Engineer: The target is a mollusc protein containing a cytosolic fatty-acid binding domain: MAEKFVGHWKLEKSDNFDEYMKSMGVNVILRKVGNSITNYEEIRVDGDNWEIYITSTFKNQTLKFKLGEEIDETTMDGRKCKSTFTFEDNKLIQIQKGIKSGECDSHMARHIEGDDTLICTFRNIQKDIATVRTFKRYTP

The starting nanobody, numbered sequentially along its chain, is: EVQLVESGGGVVQPGGSLRLSCVASRILSRSYSMAWYRQTPGNQRDWLATIIGSRFLFYADSVKGRFTVSRDNAKNTVYLQMNSLRPEDTALYYCRDDDDLYWGQGTLVTVSS

Co-folded model of the target and the binder:
Amino acid sequence: MAEKFVGHWKLEKSDNFDEYMKSMGVNVILRKVGNSITNYEEIRVDGDNWEIYITSTFKNQTLKFKLGEEIDETTMDGRKCKSTFTFEDNKLIQIQKGIKSGECDSHMARHIEGDDTLICTFRNIQKDIATVRTFKRYTP
Amino acid sequence: EVQLVESGGGVVQPGGSLRLSCVASRILSRSYSMAWYRQTPGNQRDWLATIIGSRFLFYADSVKGRFTVSRDNAKNTVYLQMNSLRPEDTALYYCRDDDDLYWGQGTLVTVSS
Repeated sequence: MAEKFVGHWKLEKSDNFDEYMKSMGVNVILRKVGNSITNYEEIRVDGDNWEIYITSTFKNQTLKFKLGEEIDETTMDGRKCKSTFTFEDNKLIQIQKGIKSGECDSHMARHIEGDDTLICTFRNIQKDIATVRTFKRYTP
Repeated sequence: EVQLVESGGGVVQPGGSLRLSCVASRILSRSYSMAWYRQTPGNQRDWLATIIGSRFLFYADSVKGRFTVSRDNAKNTVYLQMNSLRPEDTALYYCRDDDDLYWGQGTLVTVSS
């Protein structure tokens, strides 16, 4: 149910995030930042219209999208991408396509476990390197 | 648990075509990410193509323009159409369920004159 995604989420742990970022071409300085900061996500859902507010001590990012419609995205590390979101089997799936020649693409899945855990699984499509990032629901 | 069975491999001359099939033991969702890899002896498996749902197709540079991945969800099947085959395409070809990380057993393609 998409409504389970609604709310405030705080990053609890990351598995293999450095290797994922490296596979996506993120330089060592930005990877050190990414590995050391705390991330928060606020998710809002209104039918097919979703908003994800990503905040951290480094940068903030807002994703506003309609399921099935491609949007322009600039990642936290500065890559310009085209992203399409779909919702199926209780997962929010983002296909993030690199724009520059030679850039990799990412399959990014979000799903809820129980009532209080948001699991984000991001996979470099070309290199088959994945990260799992676990968020817990919290009250701001 | 998913079982994946590849078929369609065989011996073909350079410039020929083959169509590989990968049948899954359970219904594939439209969001499922399925991929094709190949492997020669003594080497790591090389990524070739990925299909996610019906809309998102990705190819390695080495096969772009020659190979086409597709799916038929009614048959729980993913295909790899291989055209303009070359001797260097000789390999054991695997399909893979990227979501659950299952591999098929492989089907052998031999391209020789």

Analyst: All structures here are computed rather than measured, as is every verdict on whether a mutation helps binding, harms it or leaves it alone.

Engineer: The first round is S31->P in the binder's CDR1. The serine rests against target E88 and hydrogen bonds to it through the backbone. What happens?

Analyst: It ranks lower, and the variant has no reliable placement on the target. Proline lacks an amide hydrogen and restricts the backbone, which may not suit this loop.

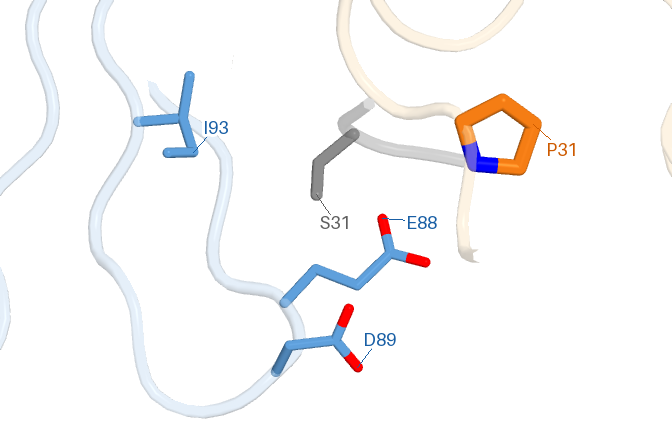
S31->P laid onto the earlier design's pose near E88, D89 and I93, with the old side chain gray, the new one orange and target residues blue. Dashes in these pictures mark polar contacts in a single prediction; some don't hold up in repeat predictions, and the text doesn't count them.

Engineer: What about I52->V in CDR2? The isoleucine lies against the target's I95, H107 and I125.

Analyst: Predicted binding is reduced. Valine still meets I95 and H107 but no longer reaches I125, so being one carbon shorter probably leaves this largely hydrophobic patch less well covered.

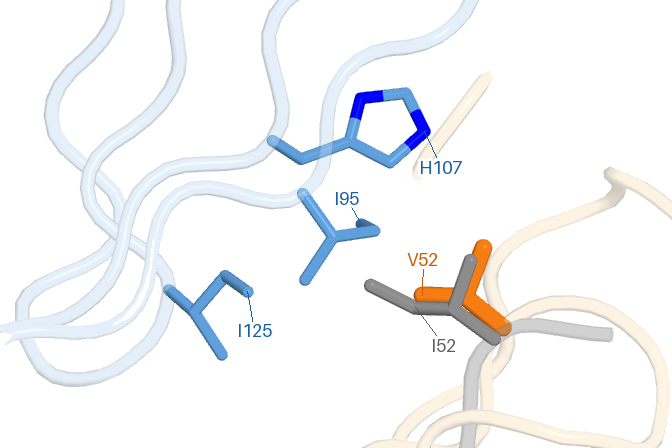
I52->V with target residues I95, H107 and I125.

Engineer: Next is Y32->G in CDR1, where the tyrosine makes no consistent contact with the target.

Analyst: The calculation strongly favors it, and it becomes the working design. Glycine has no consistent contact either, so the effect looks indirect. Removing the ring may let the loop settle differently: binder S31 now hydrogen bonds to target D89, and binder S33 and D98 engage target R123.

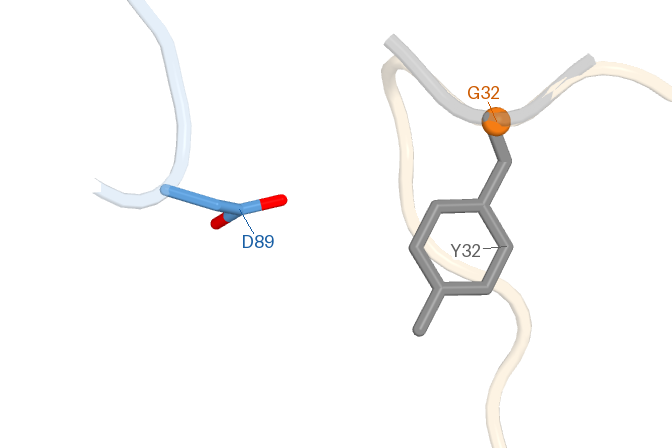
Y32->G with target residue D89.

Engineer: With G32 in place, how does S31->P fare? The serine now touches target E88 and hydrogen bonds to D89.

Analyst: It ranks far lower. Proline stays against E88 but loses the bond to D89. Both proline results suggest that this position needs a hydrogen-bond donor or more backbone freedom beside the target's acidic pair.

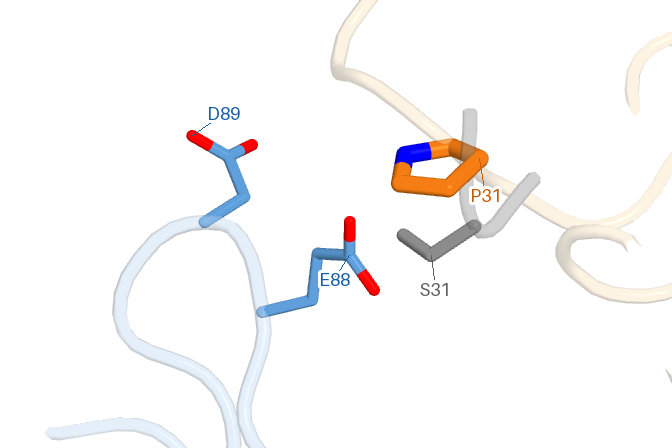
S31->P with target residues E88 and D89.

Engineer: Then comes I52->L. In the working design, that isoleucine contacts target I95 and H107.

Analyst: This is predicted to weaken binding sharply, and the position of the nanobody becomes uncertain. Leucine is the same size but branches farther from the backbone. Together with valine, it suggests that shape matters here as well as hydrophobicity.

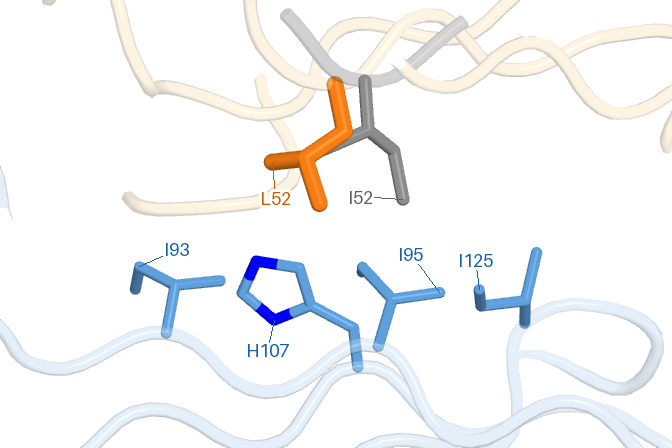
I52->L with target residues I93, I95, H107 and I125.

Engineer: Back in CDR1, S33 hydrogen bonds to target R123. What does S33->D do?

Analyst: Predicted binding is greatly reduced, with no dependable model of the complex. Aspartate could in principle pair with arginine, but it may be too bulky here, or repel the binder's D98, which already engages R123.

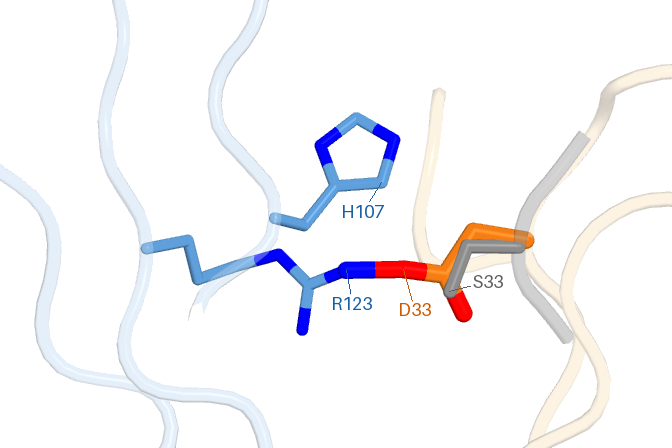
S33->D with target residues H107 and R123.

Engineer: In CDR3, R96 forms a salt bridge with target D128. How about R96->S?

Analyst: The variant ranks far below the working design and does not dock convincingly. Serine has neither the charge nor the reach of arginine, so losing the bridge is the likely cause.

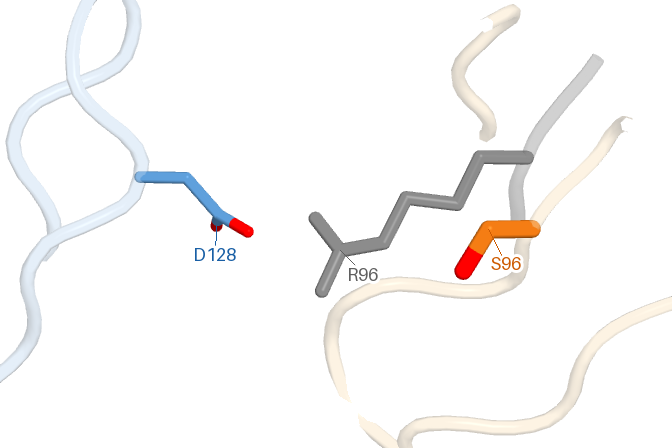
R96->S with target residue D128.

Engineer: Nearby is D98->Q. The aspartate lies against target R123 and forms a salt bridge with it, while also sitting near the negative D128.

Analyst: It is strongly disfavored by the calculation. Glutamine still touches R123 and makes a backbone hydrogen bond with it, but the salt bridge goes, as does binder S33's bond to R123. Relieving the repulsion from D128 apparently does not compensate for a longer, neutral side chain.

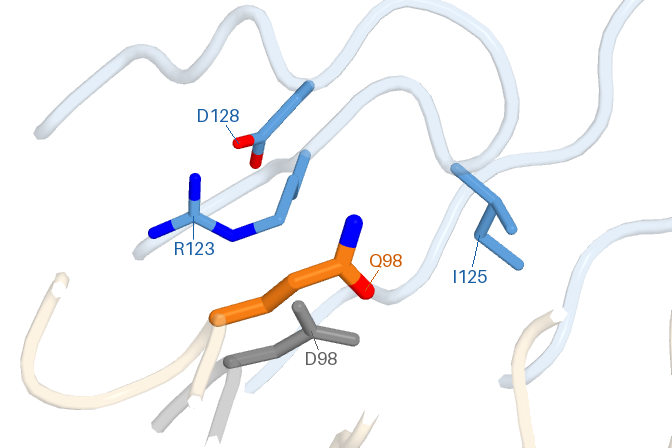
D98->Q with target residues R123, I125 and D128.

Engineer: In CDR2, F56 covers target T84 and I95. What comes of F56->L?

Analyst: It ranks much lower, and no trustworthy arrangement emerges. Leucine is also hydrophobic, but a broad, flat ring probably covers these strand residues better.

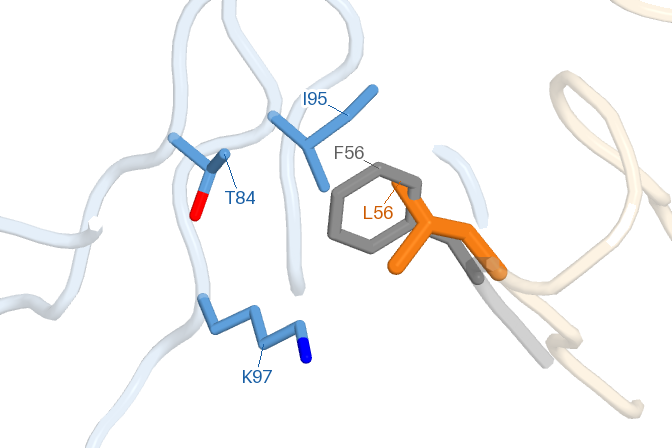
F56->L with target residues T84, I95 and K97.

Engineer: Also in CDR2, T50 sits against target I125. And T50->R?

Analyst: The prediction is for much weaker binding, with the docking left unresolved. A long, charged side chain probably fits poorly where compact threonine meets a hydrophobic residue.

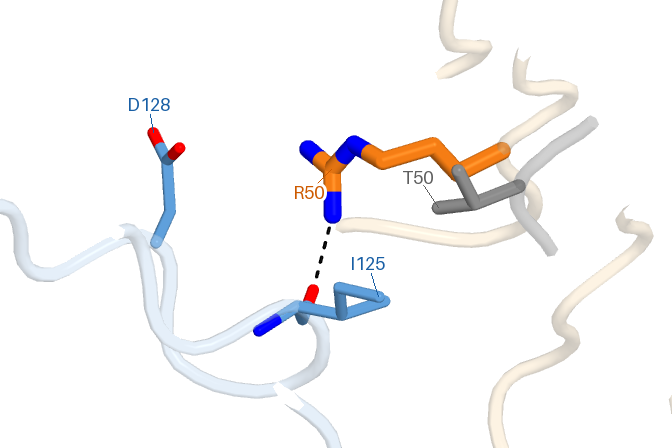
T50->R with target residues I125 and D128.

Engineer: What about R96->P, replacing the CDR3 arginine that pairs with target D128?

Analyst: Its rank falls a long way, and the complex cannot be modelled with confidence. Proline may distort the base of the loop, but the simplest explanation is the one it shares with serine: neither can form the salt bridge.

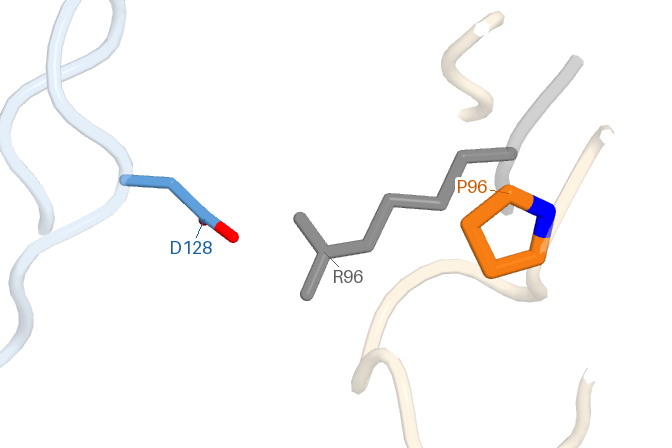
R96->P with target residue D128.

Engineer: Now S33->G, at the CDR1 serine that hydrogen bonds to target R123.

Analyst: Predicted binding is improved, and this joins G32 in the working design. Glycine holds no regular contact with the target. Binder R30 now leans on E88, and both R30 and S31 gain backbone hydrogen bonds with D89. Meanwhile, binder S29 loses its bond to D89, and D98 loses its salt bridge to R123.

The loop seems to trade those interactions for a closer fit against E88 and D89. Taken with the aspartate result, position 33 appears to benefit more from smallness or flexibility than from a polar partner for R123.

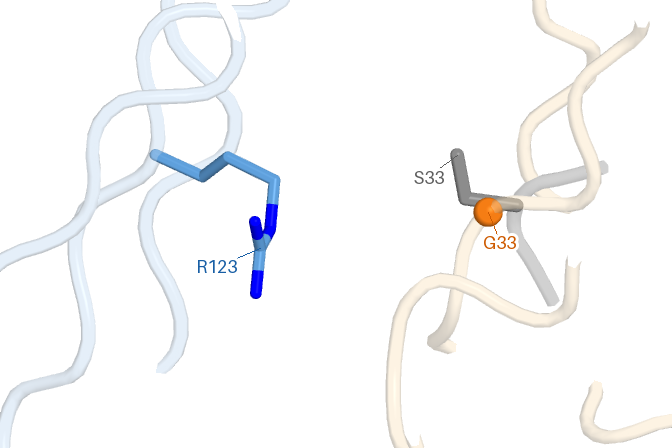
S33->G with target residue R123.

Engineer: G32 now just grazes target H107. What does G32->Y do, restoring the tyrosine while keeping G33?

Analyst: That is predicted to weaken binding considerably. Tyrosine finds no lasting contact, while binder R30 stops resting on E88 and S31 draws away from E88 and D89. This supports the idea that position 32 acts by letting its neighbours fit.

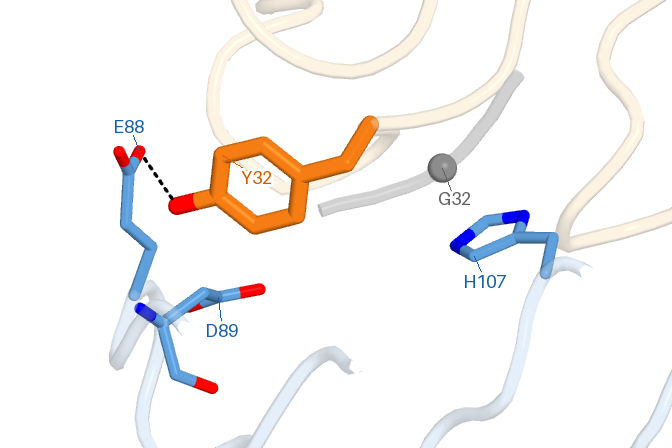
G32->Y with target residues E88, D89 and H107.

Engineer: In CDR3, L101 only brushes target R123. How does L101->M do?

Analyst: Predicted binding is essentially unchanged, so the working design keeps leucine. Methionine makes marginal contact with R123 and D128, consistent with a peripheral position that tolerates a similar side chain.

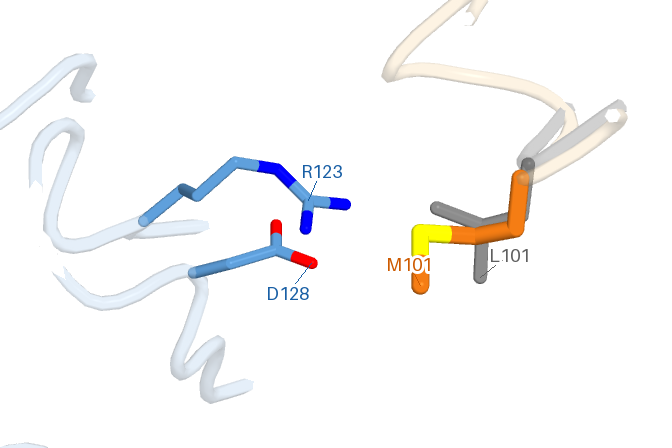
L101->M with target residues R123 and D128.

Engineer: And I52->T in CDR2, where isoleucine still lies against target I95 and H107?

Analyst: The calculation heavily disfavors it and gives no clear binding orientation. Threonine branches like isoleucine but is shorter and polar. Alongside valine and leucine, it suggests that this spot calls for isoleucine's combination of length, branching and hydrophobicity.

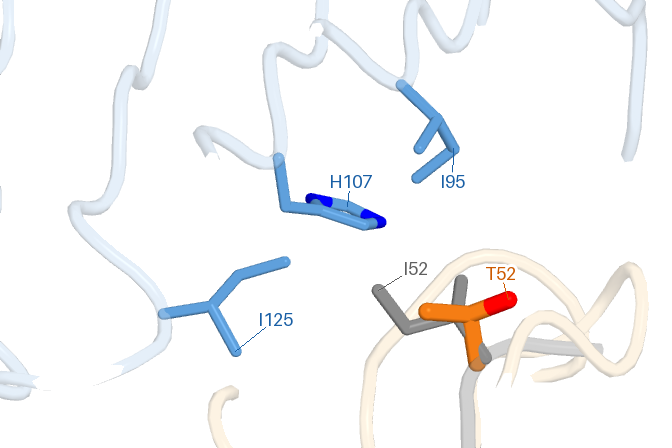
I52->T with target residues I95, H107 and I125.

Engineer: Which design comes out best overall?

Analyst: The one carrying Y32->G and S33->G. It ranks far higher than the start, and its interface is predicted with confidence, though whether it really binds is unknown.

Its sequence is: EVQLVESGGGVVQPGGSLRLSCVASRILSRSGGMAWYRQTPGNQRDWLATIIGSRFLFYADSVKGRFTVSRDNAKNTVYLQMNSLRPEDTALYYCRDDDDLYWGQGTLVTVSS

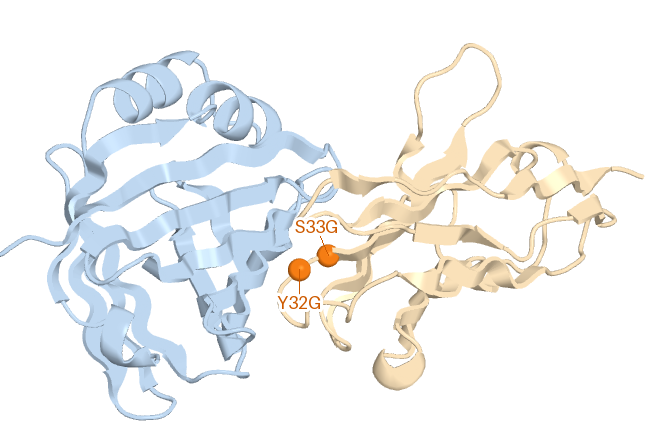
The whole final complex, with the target pale blue, the binder pale orange and the positions that differ from the start as orange spheres.

Engineer: So what does this target want from a binder?

Analyst: The predictions favor close hydrophobic cover of target I95, I125 and their neighbours, supplied by isoleucine at binder position 52, an aromatic ring at 56 and a compact residue such as threonine at 50. Binder W47 meets I125 and Q126, F58 spans I95, K97, D105 and I125, and R55 bonds to the backbone of G68, but these three are never mutated, so their importance is untested.

At target E88 and D89, the calculation favors hydrogen bonds from binder R30 and S31, with S31 also reaching I93 and H107. Glycines at 32 and 33 seem to allow that fit while barely meeting the target themselves. In CDR3, it favors arginine at 96 to pair with target D128, and aspartate over glutamine at 98 beside R123, although the best design has no salt bridge there. Position 101 accepts leucine or methionine.

The predictions argue against proline at 31, tyrosine at 32, aspartate at 33, arginine at 50 and removing the positive charge at 96. They also disfavor seemingly conservative swaps at 52 and 56, where side-chain shape appears to count.